Comparing nanobody variants against a phage tail tube domain

The starting design is a 117-residue nanobody that lies against the strands and adjoining loops of its target, a bacterial lambda phage tail tube protein N-terminal domain-containing protein. Every structure and binding outcome described here is computed rather than measured.

Target sequence, possibly one domain of the protein: MLGKEITLHRSSDSGSTFGSAIADVWSIQIGEITAETIENQAHGASTDFKEYEYGMKDGGETAIVIRYKAGQTDAEALADALHNSTKEHLQLQFPAPINKSVSFRCLVTKVGVATEQGALVERSFTLKVDGAPTEATIS

Starting nanobody: EVQLVESGGGLVQPGRSLTLSCAASGFPVMSRLMGWYRQAPGKQRELVAAIIFNGALYADSVKGRFTISRDNAKNSIYLQMNSLRPEDTALYYCAADSDFHGDSLYWGQGTQVTVSS

Predicted structure:
Amino acid sequence: MLGKEITLHRSSDSGSTFGSAIADVWSIQIGEITAETIENQAHGASTDFKEYEYGMKDGGETAIVIRYKAGQTDAEALADALHNSTKEHLQLQFPAPINKSVSFRCLVTKVGVATEQGALVERSFTLKVDGAPTEATIS
Amino acid sequence: EVQLVESGGGLVQPGRSLTLSCAASGFPVMSRLMGWYRQAPGKQRELVAAIIFNGALYADSVKGRFTISRDNAKNSIYLQMNSLRPEDTALYYCAADSDFHGDSLYWGQGTQVTVSS
């Protein structure tokens, strides 16, 4: 199954290595990469239509939901990143036959909780992708 | 209500091309991790293409021959399959990572691709 075969990992050394799969990730929603356009009105008047070049690209936002379990250190680290204004590094791993990873740096911009009958059930995180995601082969 | 409907399969000769379509309803395809699985007779279902960060990931066996794409206006994803080989014969499924709450993975019914002389 797509979601169960794909795992999310967190780095505690600024993206150098990635730990074991984050337990109980329930949902990952990956936002669209966008690009600005910059008008390029060169004097080579071969047309009266505007011409454009690509500007800066934006990696969008990613939302994740993790089922609550006591002692889940990765979820606590993500919540702490918002409070401490620190960036995180995450990696999606796609198993065989794709056998690739996609890593990205991000800022945690929102932390939410859901409760059921007074107990914490879920934690949600909104992540702003910072810079370009990178692809690698899983060895 | 979430639905995925695949189409475009068929019987083709080796070296020919097919385009598979997956029309989604109930959610925007741009908001989800989307992919194509295939299941050949007697084999496990395998993910062969996925769209992530507006990029695409492919299994090595199909890279350079298959292209996954997304059309947000039609709320659909596609798989362009070129240079088809007999080993590409399989039932192809569109899949969406809709949520992880138990068994709520959404699949289409599949579309059969058969590559033979």

Numbering runs sequentially along each chain, with no antibody scheme. The binder's CDR2 sets Ala50, Ile52, Phe53 and Leu57 against a hydrophobic patch that includes target Ile30, Leu92, Phe94, Val102 and Phe104. From CDR1, Met30 touches target Glu32, and Leu33 meets target Leu2, Ile6 and Phe94. Framework Tyr37 hydrogen bonds to the target's N-terminal loop, and CDR3 His101 to target Glu122.

Each candidate makes two substitutions in the incumbent, the best design so far, so its outcome belongs to the pair. Substituted residues are always the binder's.

The first candidate changes Asn54 to Lys in CDR2 and His101 to Phe in CDR3, and predicted binding is much weaker. Asn54 hydrogen bonds to the backbone of target Ile33, and His101 to target Glu122. Lysine has a different reach and phenylalanine has no side-chain donor, so both bonds may be lost. The candidate has no reliable modelled pose, so any explanation rests on the incumbent's contacts.

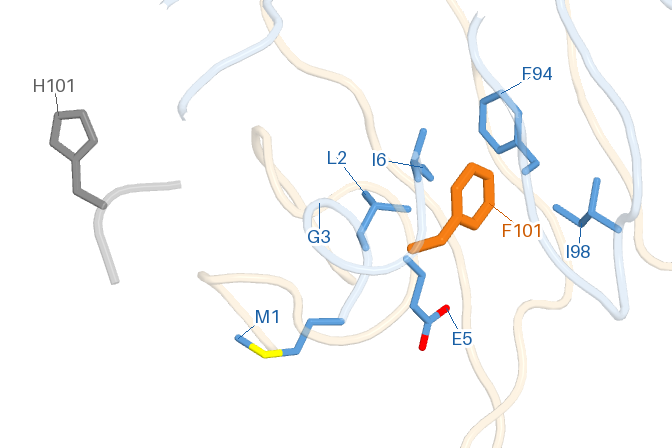
His101 to Phe is overlaid on the earlier pose, with the old side chain gray, the new one orange, and target residues including Leu2, Gly3 and Glu5 blue. Here and below, any dashes link polar atoms that lie close in one sampled model; a bond that most other predictions lack is treated as absent in the text.

Changing Tyr58 to Gly and Ala59 to Val, both in CDR2, gives far lower predicted affinity. Tyr58 only grazes target Ile98, while Ala59 rests on target Pro97. No dependable complex emerges, but glycine may loosen the backbone, and branched valine may crowd the proline.

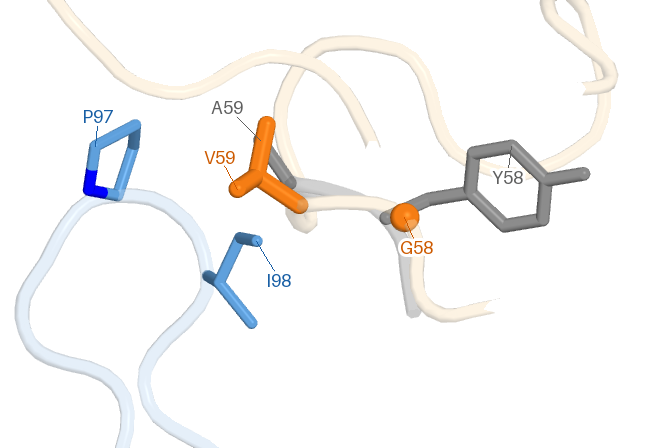
Tyr58 to Gly and Ala59 to Val appear on the earlier pose beside target Pro97 and Ile98.

With Ala50 to Leu in CDR2 and Ala95 to Leu in CDR3, the candidate underperforms in silico. Ala50 lies against target Phe94, and Ala95 brushes target Leu2. The leucines cannot be placed with confidence; one or both may be too large for a space that suits a methyl group.

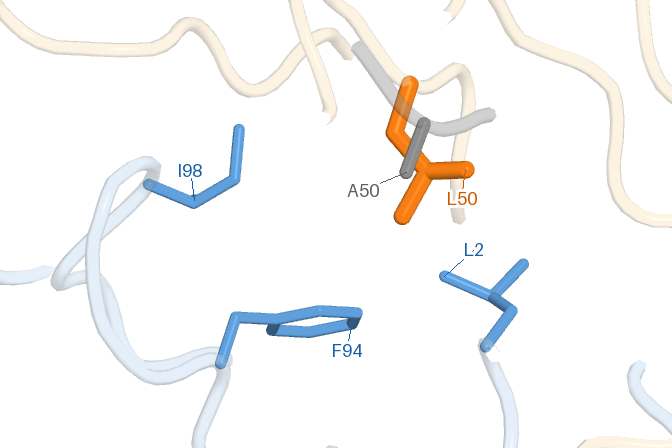
Ala50 to Leu is shown with target Leu2, Phe94 and Ile98.

Ser31 to Thr in CDR1 and Ile52 to Glu in CDR2 make predicted binding much weaker. Ser31 lightly touches target Gln29 and Ile30, whereas Ile52 nestles among target Ile30, Leu92, Phe94 and Val102. The new geometry is uncertain, but burying a charge among these hydrophobic groups is probably costly.

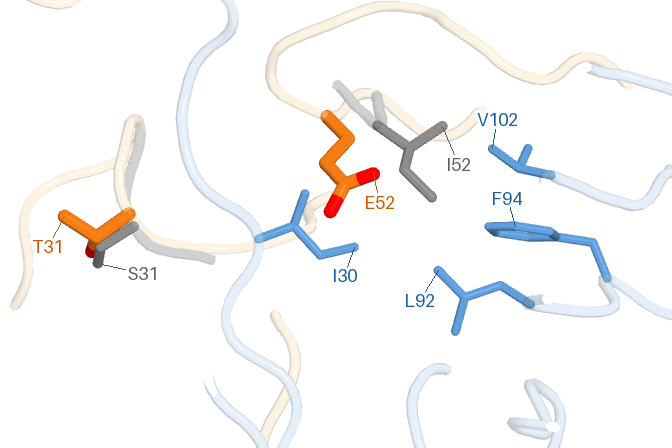
Ser31 to Thr and Ile52 to Glu are overlaid on the earlier pose with target Ile30, Leu92, Phe94 and Val102.

The next candidate combines His101 to Phe with Asp103 to Trp in CDR3 and underperforms badly in silico, with no clear pose. Phenylalanine cannot keep the hydrogen bond to target Glu122, and tryptophan removes a negative charge in slight contact with target Lys4. Aromatic rings may be poor partners for these charged residues.

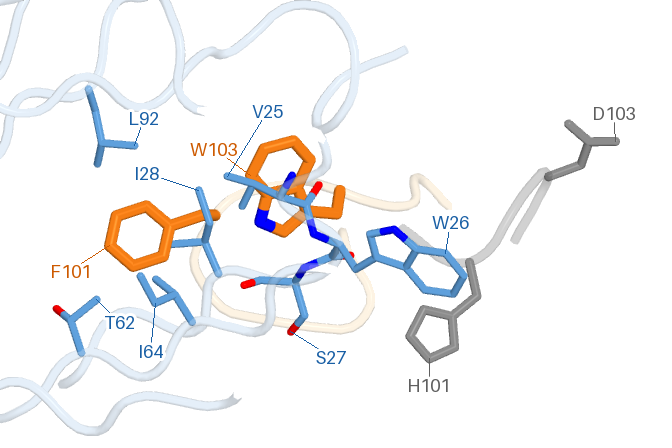
His101 to Phe and Asp103 to Trp appear on the earlier pose with target residues including Trp26, Ser27 and Ile28.

For Ile52 to Phe in CDR2 with Leu105 to Tyr in CDR3, predicted affinity is lower. Leu105 only skims target Met1, Leu2 and Gly3, while Ile52 sits in the hydrophobic patch. Phenylalanine keeps the nonpolar character, so its shape may be the difficulty, though there is no trustworthy pose to check.

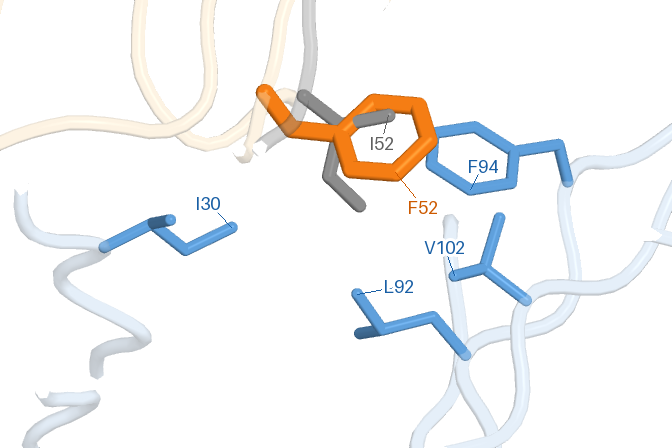
Ile52 to Phe is shown among target Ile30, Leu92, Phe94 and Val102.

With Gly55 to Leu in CDR2 and His101 to Met in CDR3, the candidate outperforms the incumbent in silico. Gly55 has no consistent target contact, but Leu55 reaches target Val102 and Pro133. Met101 gives up the hydrogen bond to target Glu122 and merely brushes target Gly3. Elsewhere, binder Leu33 leaves target Ile6, and binder Asn72 loses a hydrogen bond to target Glu32. The added hydrophobic packing plausibly outweighs these losses. Both substitutions carry forward in the new incumbent.

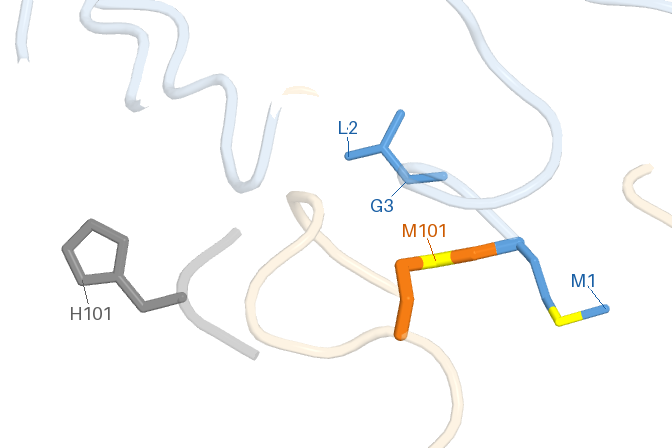
His101 to Met is shown near target Met1, Leu2 and Gly3, with the earlier binder overlaid on the candidate's pose.

Changing Phe53 to Ile in CDR2 and Asp97 to His in CDR3 leaves predicted binding much weaker. In the incumbent, Phe53 contacts target Ile30, Ile33, Val102, Phe104, Val129 and Pro133, and Asp97 lies against target Gln29. The candidate's placement is unresolved, but isoleucine probably cannot fill the pocket as the ring does.

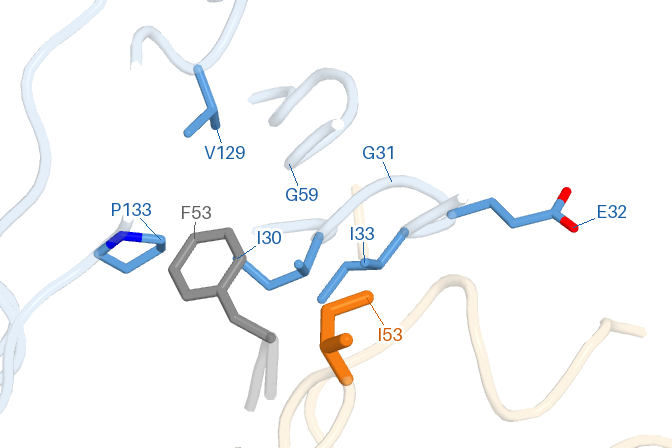
Phe53 to Ile is overlaid on the earlier pose near target Ile30, Ile33, Val129 and Pro133.

Asn54 to Ser and Leu57 to Ile, both in CDR2, give lower predicted affinity. Asn54 grazes target Ile33 and Pro133, and serine grazes only the former. Ile57 retains target Phe94, Ile98 and Glu135 but loses Lys100 and Val102, perhaps because it branches closer to the backbone than leucine. Binder Met101 gains packing and a backbone hydrogen bond with target Trp26, apparently too little to compensate.

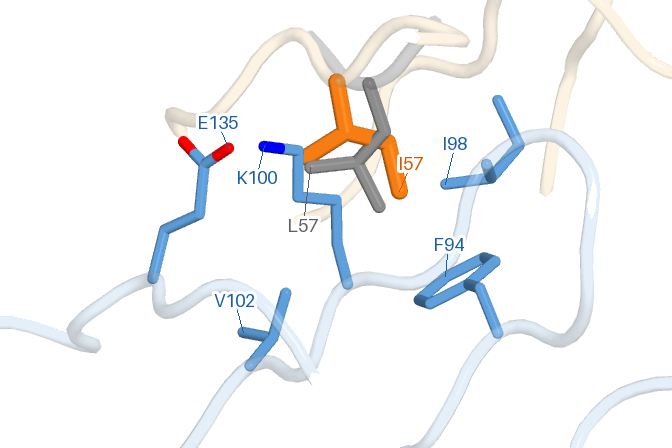
Leu57 to Ile is shown with target Phe94, Ile98, Lys100, Val102 and Glu135.

A candidate carrying Phe53 to Val and Leu55 to Phe in CDR2 underperforms by a wide margin in silico. Both original residues contact target Val102 and Pro133. No convincing pose results; valine may leave the pocket partly empty, and a ring two positions along may be unable to refill it.

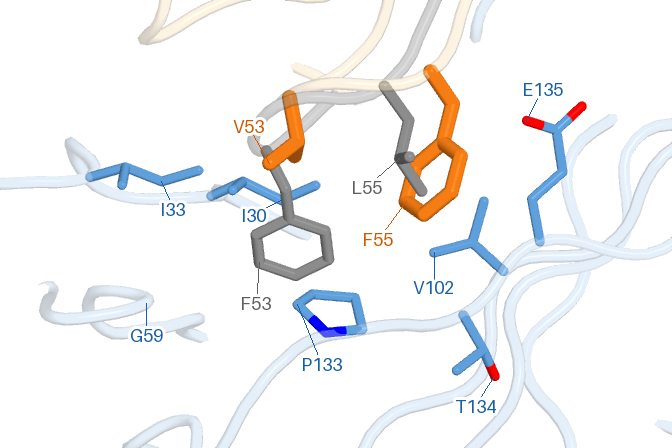
Phe53 to Val and Leu55 to Phe appear with target residues including Ile30, Ile33, Val102 and Pro133.

With Ile52 to Met and Leu57 to Tyr in CDR2, predicted binding is far weaker and the pose is uncertain. In this incumbent Ile52 leans on target Ile30, while Leu57 fits among target Phe94, Ile98, Lys100, Val102 and Glu135. Flexible methionine or bulkier tyrosine could disturb that fit.

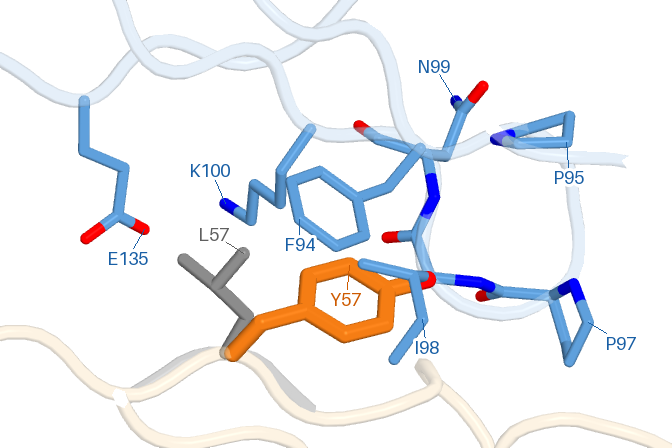
Leu57 to Tyr is overlaid on the earlier pose near target Phe94, Ile98, Lys100 and Glu135.

Asp97 to Val and Ser98 to Phe in CDR3 leave predicted affinity about the same. Position 97 trades packing against target Gln29 for a light touch on Gly3. Phe98 only skims target Trp26 and Ser27, much as serine does, although binder Met101 now settles against that tryptophan. The added hydrophobic groups seem to bury little surface, and the incumbent stays.

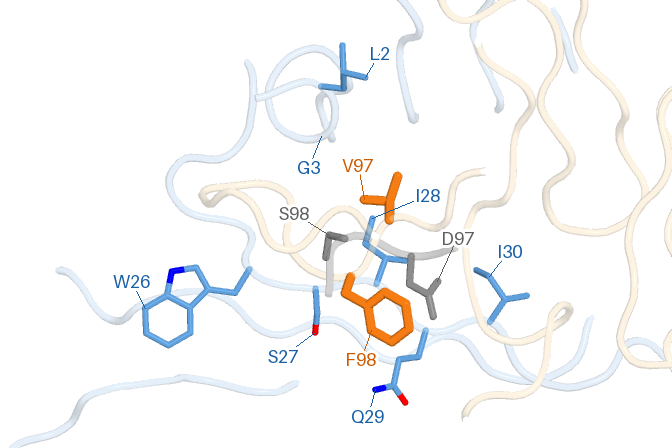
Asp97 to Val and Ser98 to Phe are shown near target Gly3, Trp26, Ser27 and Gln29.

Changing Ala56 to Leu and Ala59 to Met in CDR2 makes predicted affinity much lower. Ala56 scarcely reaches target Glu135, and Ala59 still rests on target Pro97. Without a reliable pose the cause is open, but crowding at the proline would agree with the earlier valine result.

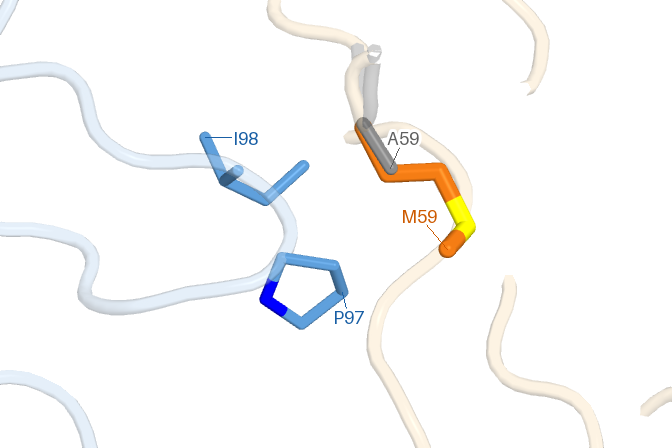
Ala59 to Met appears on the earlier pose beside target Pro97 and Ile98.

Pairing Phe53 to Thr in CDR2 with Met101 to Trp in CDR3 gives much weaker predicted binding and no settled pose. Met101 has only a slight contact with target Gly3 to lose, though tryptophan's bulk could interfere. Small, polar threonine is probably a poor replacement for the ring in the hydrophobic pocket.

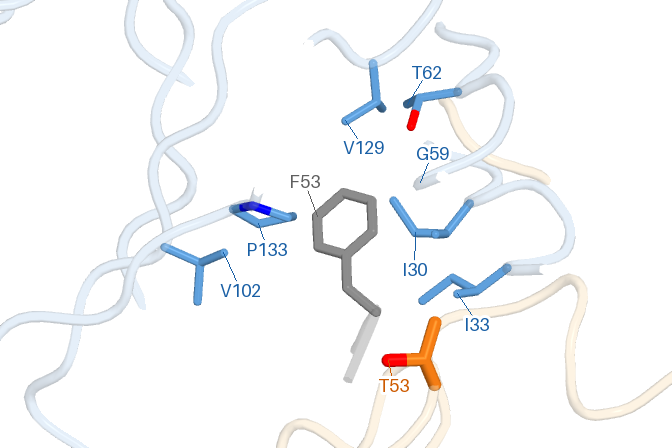
Phe53 to Thr is overlaid on the earlier pose near target Ile30, Ile33, Val102 and Pro133.

The candidate with Ala59 to Glu in CDR2 and Ser98 to Phe in CDR3 underperforms severely in silico and cannot be placed reliably. Ser98 only brushes target Trp26, Ser27 and Ile28, and phenylalanine is tolerated there alongside binder Val97. Suspicion therefore falls on glutamate, which would bring bulk and charge against target Pro97.

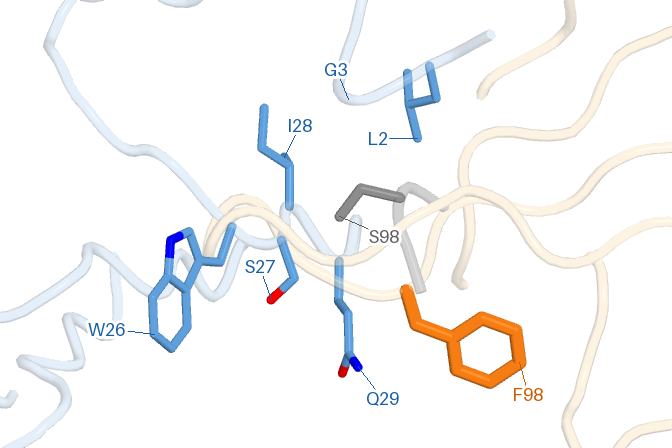
Ser98 to Phe appears on the earlier pose near target Trp26, Ser27 and Ile28.

With Asp97 to Ser and Met101 to Arg in CDR3, predicted binding is essentially unchanged. Ser97 exchanges packing on target Gln29 for a hydrogen bond to the backbone of target Ile28. Where methionine grazes target Gly3, Arg101 lies against target Trp26 and forms a salt bridge with Glu122. The cost of stripping water from these polar groups may cancel the benefit. Neither substitution is kept.

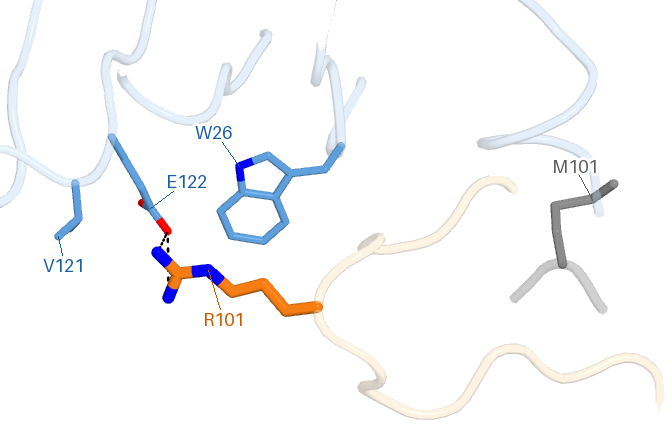
Met101 to Arg is shown with target Trp26, Val121 and Glu122, with the earlier binder overlaid on the candidate's pose.

Met30 to Tyr in CDR1 and Gly102 to Asp in CDR3 make predicted binding much stronger. Met30 in the incumbent only skims target Gly31, Glu32 and Ile33, whereas Tyr30 packs against the first two. Gly102 has no consistent contact, while Asp102 just reaches the oppositely charged target Lys4. Binder Ser31 gains a backbone-to-backbone hydrogen bond with target Ile30, binder Leu33 regains target Ile6, and binder Asp97 meets target Met1. In exchange, binder Phe53 loses target Ile33 and Val129, and binder Leu57 loses target Ile98. The flat tyrosine ring may steady CDR1 against the target strand, but neither substitution is tested alone. This candidate becomes the incumbent.

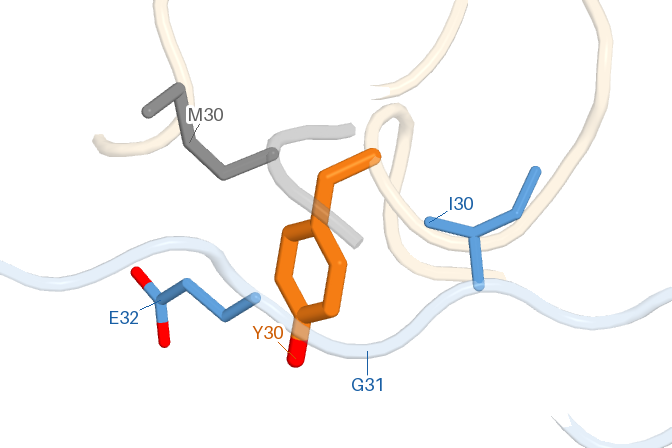
Met30 to Tyr is shown with target Ile30, Gly31 and Glu32.

For Ile52 to Leu and Ala59 to Tyr in CDR2, predicted affinity is far lower, and no clear pose emerges. Ile52 now contacts target Ile30, Leu92 and Val102, and Ala59 remains on target Pro97. Tyrosine may crowd the proline, and leucine's different branching may also fit less well.

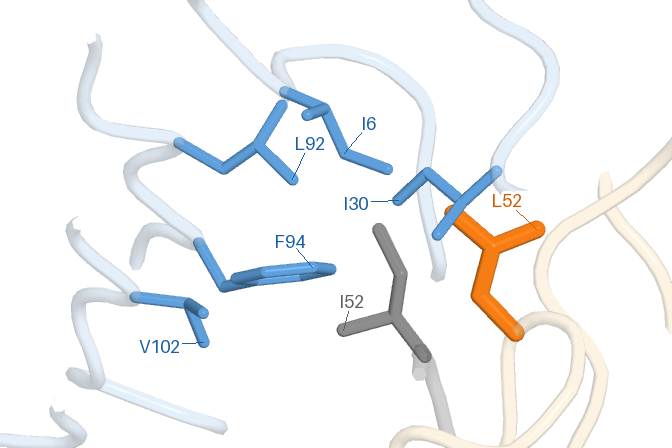
Ile52 to Leu is shown among target Ile6, Ile30, Leu92, Phe94 and Val102.

The best design overall carries Met30 to Tyr, Gly55 to Leu, His101 to Met and Gly102 to Asp. Its predicted binding is much stronger than the starting design's, and its interface is modelled with moderate confidence.

Final nanobody: EVQLVESGGGLVQPGRSLTLSCAASGFPVYSRLMGWYRQAPGKQRELVAAIIFNLALYADSVKGRFTISRDNAKNSIYLQMNSLRPEDTALYYCAADSDFMDDSLYWGQGTQVTVSS

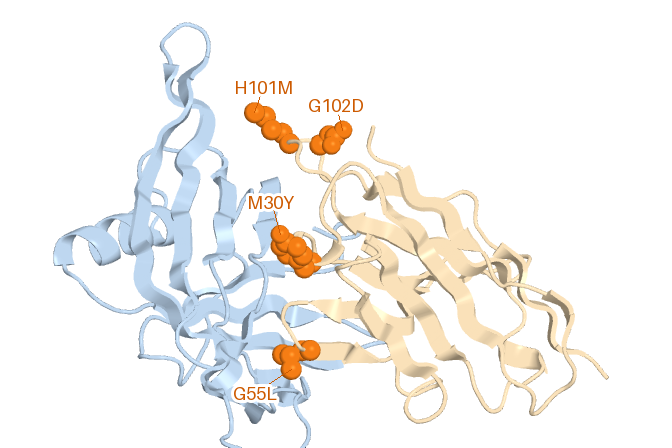
The whole final complex shows the target in pale blue and the binder in pale orange, with side chains that differ from the start as orange spheres.

Against this target, the predictions favor a closely fitted, hydrophobic CDR2. That means branched Ile52 against target Ile30, Leu92 and Val102, aromatic Phe53 reaching target Phe104 and Pro133, and leucines at 55 and 57 around target Val102. Small alanines at binder positions 50 and 59 suit target Phe94 and Pro97.

Around this core, the favored design lays Tyr30 over target Gly31 and Glu32 and pairs the backbone of Ser31 with target Ile30. Binder Leu33, Tyr37, Leu47, Asp97 and Leu105 gather around target Leu2. In CDR3, Met101 meets target Trp26 and acidic Asp103 lies against target Lys4, though positions 97, 98 and 101 accept some variety with little predicted change.

Although all the evidence comes from paired substitutions, the predictions argue against shrinking binder Phe53, charging or reshaping Ile52, replacing Leu57, enlarging Ala50 or Ala59, or putting phenylalanine or tryptophan at 101. They favor preserving the hydrophobic core and adding packing at its edges.